User: The target is an NYN domain-containing protein from Nitrospirota, possibly just one domain of it, and the binder is an 89-residue minibinder.

Target: MSLIIIDGYNLIGIQHGDLQKERSALIDRLAAYRKAKGHDITLVFDGWKSGGQKDMTEGIAGIRVIYSRLGDRADLVIKRMISGDKKDWIVITSDRDIMAHAWASGSVPVRSEVFERCLHSAEGSGGGDDAASEEDEEPAHKGSAHTLSRKDKALQRVLRKL

Starting binder: MLEYLRRLYERASPREFERLLRRAERLLRRAEREARRNPDNPEAVDYYLAARHALRNAHQAYKIDPDDFRRNFRRFLIYMEFFYRKLNQ

This is the structural model for those sequences.
């Protein structure tokens, strides 16, 4: 079981003229994924009027869905959650600021397009999805090679769990 | 206008990304005002919020990763198109 927090806007579809249907479809996919893999899943979106003075949290099909409060943003909610406890989060986002914050907090960020492949694979057969592509070979730049290899290994371990 | 910005985006080199962002930010501020004037249109508000998120990601990428900038800026343009469609319905 892993703790997964998802930047929802990076995963919803962009083709339909109905974002509510896009969110519902994403929640349905995540619910099936949760049943198959047993992960703890939190999904975060921006709020508007319903957010009011507090973040709005609801449980839908076993998925924790958070809408940020008025005047706040989904990225700030995610940052606070992964900084607020000392747990190892898997952070699904393509937001570079959130990715940097996750690494600094001891969590592992996974780009949304990589996670989408994990979702698709689980829907088809439950087979593992290989999202690797970064080389372990050391470049001429000595100072960063160790860090890149450590991050690559952390990401590999996470991708096996997804 | 959104169509003009889309045409500029289609031909832009990385040197032009900052100018695209400045124009997009002005458009997004206008969209925010339009969304505030139409509080009974939650679908338009949703697309404004999605567009804002995409533009933030594009802004993070424009000096570092041109492909990521293009991906996010394209999402911004699509969400803005739907925003205006929902306002006009």

What is the site like?

Model: The binder's third and fourth helices face target Y9, I14, L19 and W48, exposed loop backbone around G17, and charged residues including R23, D95, R96, D97 and R111. All structures are computed, and outcomes reflect predicted interface quality, not measured affinity. Each candidate is compared with the parent, the best design so far, and replaces it only by improving on it. Mutations always refer to the binder.

User: What does D46Y/N57F/F82W do?

Model: The predicted effect is strongly negative. In the parent, binder D46 forms a salt bridge with target R23, while N57 touches target D95 and F82 touches target G17. Losing the charge or adding aromatic bulk could be responsible, but the candidate has no reliable pose to inspect.

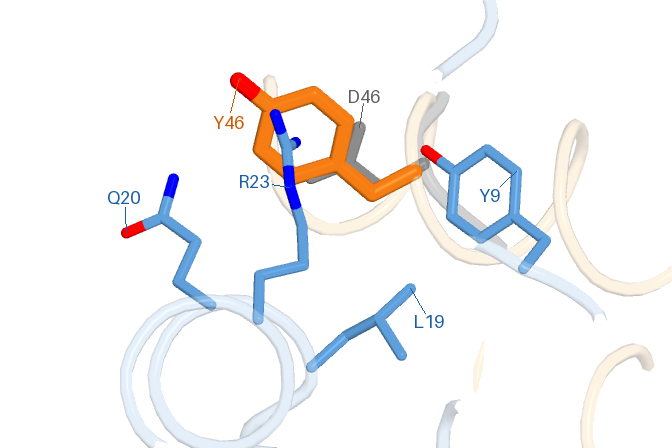
D46Y near target Y9, L19, Q20 and R23, with the old side chain gray, the new one orange and target residues blue. Throughout, dashed lines are the polar contacts of just the one model drawn; the text goes by what most predictions agree on, which may be fewer bonds.

User: And A35F/Q60W/R75E?

Model: It is predicted to impair binding severely, and its placement is too uncertain to read contacts. Binder A35 only grazes the target, but Q60 hydrogen-bonds to target D95 and the R96 backbone, and R75 to the target's Y9 and I12 backbone. Glutamate cannot donate hydrogen bonds as arginine does, which may contribute.

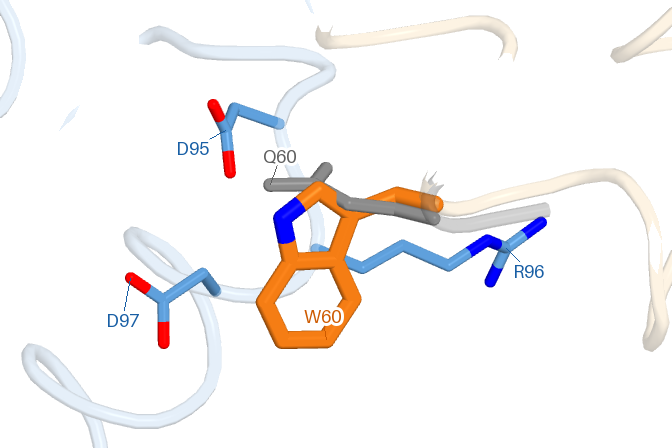
Q60W beside target D95, R96 and D97.

User: What about V45L/Q60E/K86D?

Model: The predicted effect is negative. Binder E60 keeps the backbone bond to target R96 but trades the bond to D95 for a probably repulsive pairing of acids. Binder L45 loses valine's contact with target W48, and D86 loses lysine's bond to the target G17 backbone.

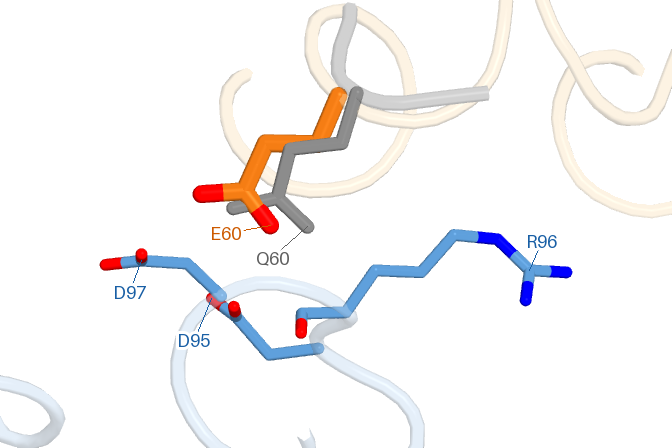
Q60E with target D95, R96 and D97.

User: How does D40Q/R75V/F82L fare?

Model: The predicted effect is large and negative, with no dependable pose. Binder D40 has no stable contact to lose, whereas valine cannot reproduce R75's hydrogen bonds to the target backbone. That makes position 75 a suspect again, though F82L also alters a contact with target G17.

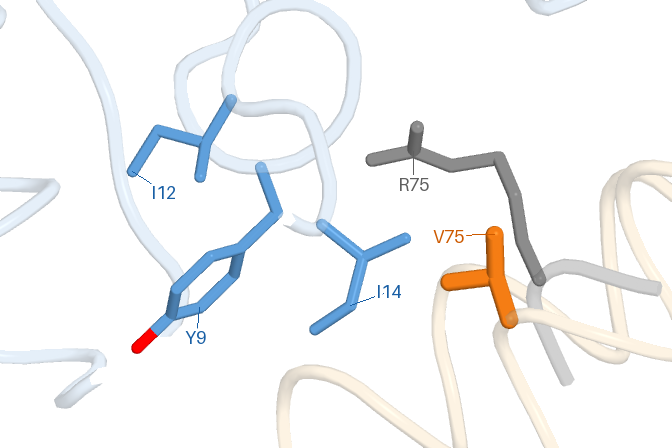
R75V near target Y9, I12 and I14.

User: What happens with D46R/R56N?

Model: This pair is predicted to impair binding greatly. Binder position 46 turns positive and loses its salt bridge to target R23. Binder R56 pairs with target D75, D95 and D97, whereas N56 offers only a hydrogen bond to D95. Both mutations remove complementary charges, so either could account for the drop.

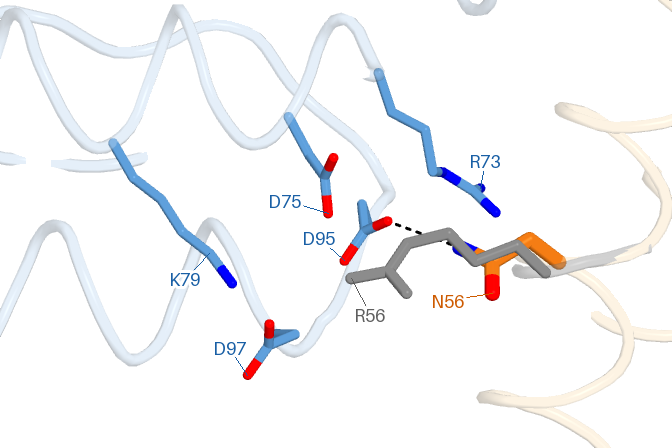
R56N among target R73, D75, K79, D95 and D97.

User: And D46E/R74I?

Model: The predicted effect is neutral, so the parent stays. Binder E46 preserves the salt bridge to target R23 and adds a hydrogen bond to W48, although binder V45 loses touch with that tryptophan. Binder R74 has only a marginal contact to give up. Either acid appears to suit position 46.

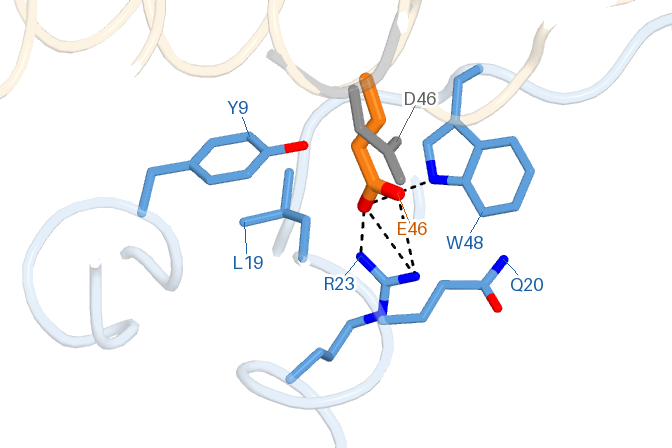
D46E with target Y9, L19, Q20, R23 and W48.

User: What comes of N57Y/F82R?

Model: Predicted binding is essentially unchanged, and neither mutation is kept. Binder Y57 reaches beyond target D95 to hydrogen-bond with D7 and N10, and R82 bonds to the target's I14 and H16 backbone. Binder H53 and R75 lose bonds to target D7 and Y9, respectively, perhaps offsetting the gains.

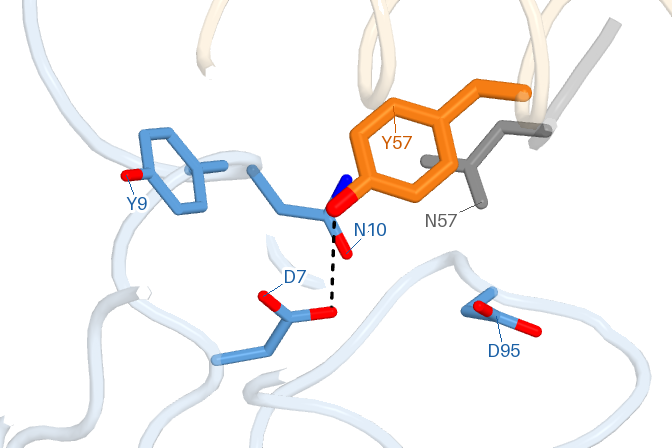
N57Y beside target D7, Y9, N10 and D95.

User: What does D68A/R71I do?

Model: It is predicted to impair binding. Binder D68 forms salt bridges with target R96 and R111, while R71 sits near the like charge of R111. Neither replacement holds a contact. Losing the bridges seems to outweigh any relief from repulsion.

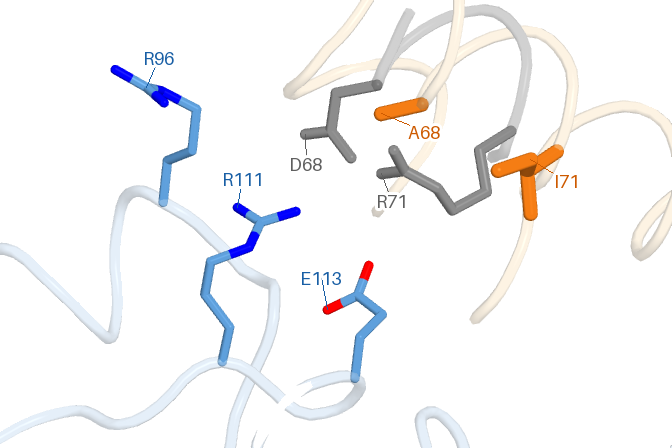
D68A/R71I near target R96, R111 and E113.

User: How about P42I/D68E?

Model: The predicted effect is positive, making this the new parent. Binder I42 rests against target W48, where proline has no lasting contact. Binder E68 keeps both salt bridges, although D65 loses its bridge to target R96. Covering the tryptophan with a hydrophobic side chain is a plausible gain, but the mutations are not tested separately.

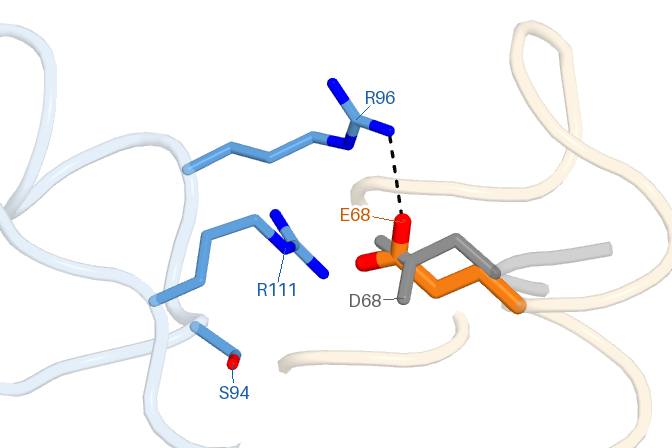
D68E with target S94, R96 and R111.

User: And Y47F/L49F?

Model: There is no appreciable predicted effect, and the parent stands. Binder F47 still lies against target L19 but lacks tyrosine's backbone hydrogen bonds. Binder F49 adds target G47 to leucine's contacts with D46 and W48. Elsewhere, binder E68 loses its bridge to target R111. Extra packing may balance the polar losses.

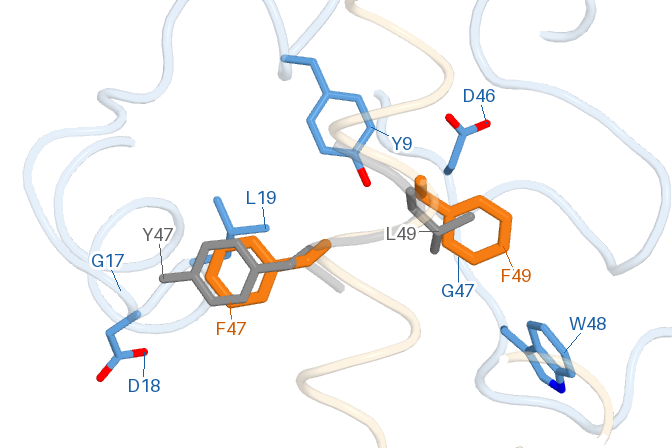
Y47F/L49F among target Y9, G17, D18, L19, D46, G47 and W48.

User: What about Y79H/F82L?

Model: These are predicted to impair binding. Binder Y79 lies against target I14, a contact that the smaller, more polar histidine fails to hold. Position 82 only brushes the target before and after, so uncovering I14 is the likelier cause.

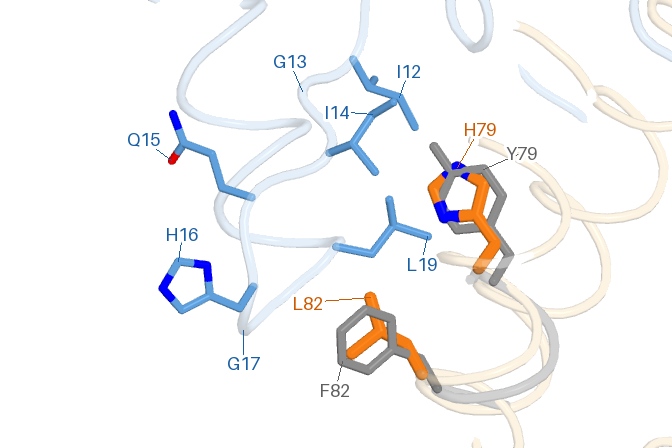
Y79H/F82L along target I12 through G17, and L19.

User: How does A50L/N57Y/E68K turn out?

Model: The predicted effect is sharply negative. The binder shifts: position 50 leaves target Y9 for I14, G17 and L19, and position 57 moves from near target D95 to I14. Binder K68 loses the bridges to target R96 and R111. Since Y57 appears earlier in a neutral candidate, crowding at 50 or charge reversal at 68 seems more likely to blame.

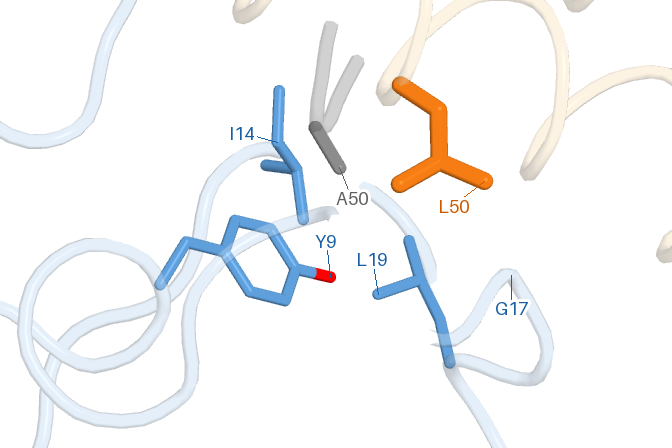
A50L with target Y9, I14, G17 and L19.

User: What does L49N/N57L do?

Model: It is predicted to improve binding, and both mutations carry forward. Binder N49 gives up leucine's contact with target W48 but hydrogen-bonds to the G47 backbone. Binder L57 settles against target S94 and D95, where asparagine makes only glancing contact. Together these apparently outweigh binder H53 losing its bond to target D7.

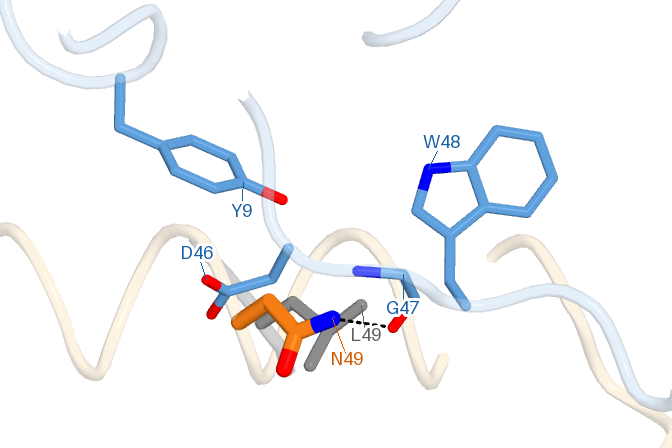
L49N beside target Y9, D46, G47 and W48.

User: And D46L/N49L?

Model: A large negative effect is predicted. Binder L46 still touches target L19 but cannot pair with R23, and restoring L49 removes the bond to the target G47 backbone. Earlier parents tolerate L49, so the missing acid probably matters more, consistent with the tyrosine and arginine candidates at 46.

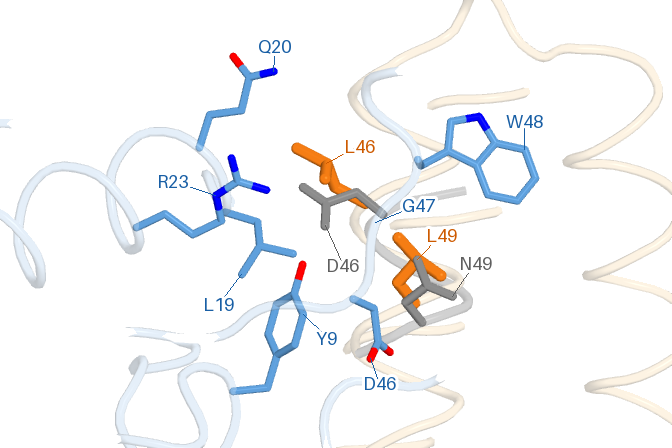
D46L/N49L with target Y9, L19, Q20, R23, D46, G47 and W48.

User: What happens with I42R/R56Y?

Model: The pair is predicted to impair binding heavily. Binder R42 still touches target W48, as isoleucine does, but Y56 hardly reaches the target and loses arginine's salt bridges to D95 and D97. As with R56N, this suggests that the acidic patch favors a positive partner.

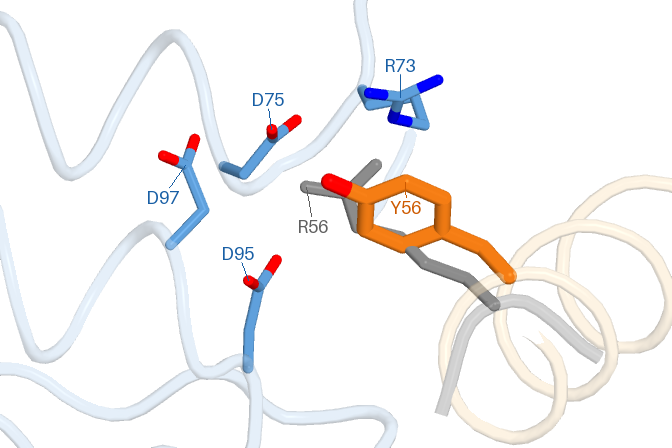
R56Y near target R73, D75, D95 and D97.

User: How about Y47Q/A61Q?

Model: The predicted effect is negative. Binder Q47 stays against target L19 but loses tyrosine's bonds to the G17 and L19 backbone, and Q61 loses alanine's faint contact with target R96. Binder E68 also loses both salt bridges, possibly an indirect cost. Which mutation is responsible is unclear.

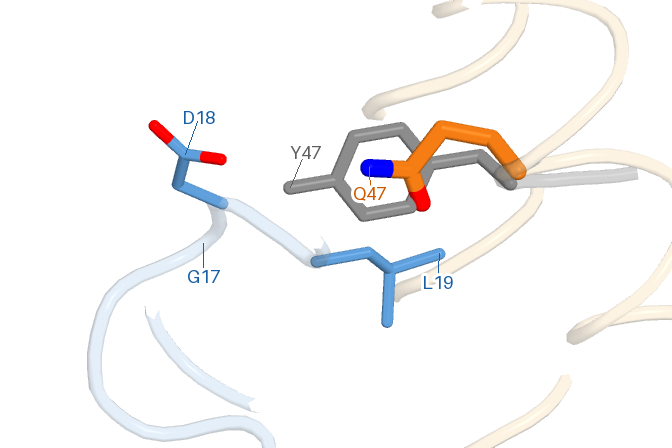
Y47Q beside target G17, D18 and L19.

User: And Y47Q/Y79F/F82R?

Model: This combination is predicted to improve binding and becomes the parent. Here binder Q47 retains a bond to the target G17 backbone, and F79 preserves tyrosine's contact with target I14. Binder R82 replaces a marginal contact with hydrogen bonds to the target's I14 and H16 backbone. Those bonds may help, but F82R also appears in a neutral candidate and Y47Q in an unfavorable one, so context seems to matter.

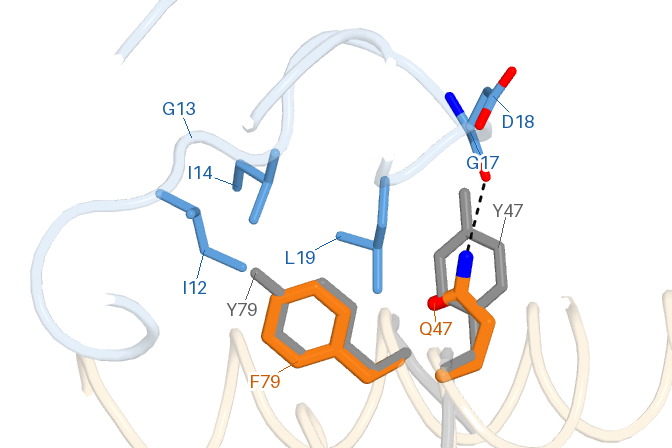
Y47Q/Y79F with target I12, G13, I14, G17, D18 and L19.

User: What does I42D/Q60N do?

Model: It is predicted to impair binding. Binder D42 still meets target W48 and adds K49, but puts a charge where isoleucine offers a nonpolar surface. The shorter binder N60 keeps the backbone bond to target R96 yet loses the bond to D95, as E60 does. Either change could contribute.

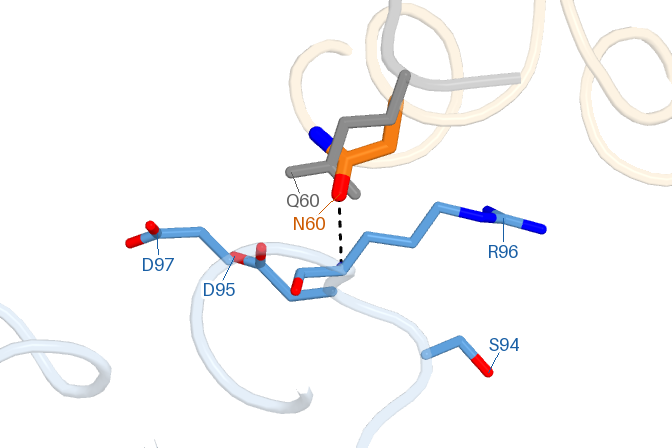
Q60N near target S94, D95, R96 and D97.

User: Which design is best overall?

Model: The one carrying P42I/Y47Q/L49N/N57L/D68E/Y79F/F82R. Its predicted binding is far better than the starting design's, and its interface is modelled with confidence.

Final binder: MLEYLRRLYERASPREFERLLRRAERLLRRAEREARRNPDNIEAVDQYNAARHALRLAHQAYKIDPDEFRRNFRRFLIFMERFYRKLNQ

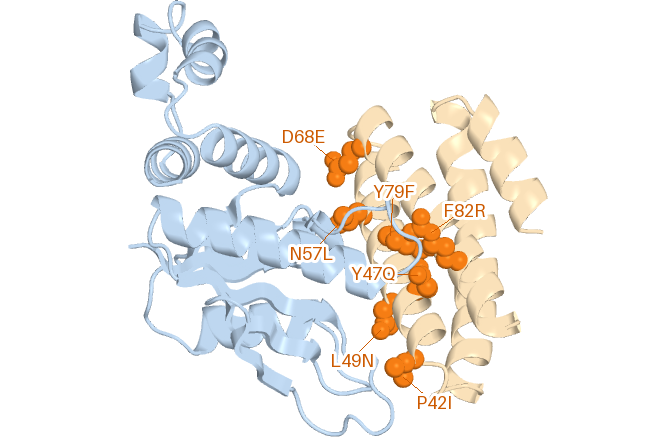
The whole final complex, with the target pale blue, the binder pale orange and side chains that differ from the start as orange spheres.

User: So what does this target want from a binder?

Model: Although mutations always come in groups here, the predictions consistently favor matched charges: an acid at binder 46 for target R23, arginine at 56 for target D95 and D97, and an acid at 68 for target R96 and R111. They also favor hydrogen-bond donors, with binder Q60 serving target D95 and R96, R75 reaching the target's loop backbone and, more tentatively, N49 and R82 doing likewise. Position 47 accepts several side chains against target L19, depending on context.

For packing, they favor isoleucine at binder 42 against target W48, a small residue at 50 against target Y9, leucine at 57 against target S94 and D95, and phenylalanine or tyrosine at 79 against target I14. They argue against neutralizing or reversing the paired charges, replacing R75, shortening Q60 or making it acidic, and probably against adding bulk at 50.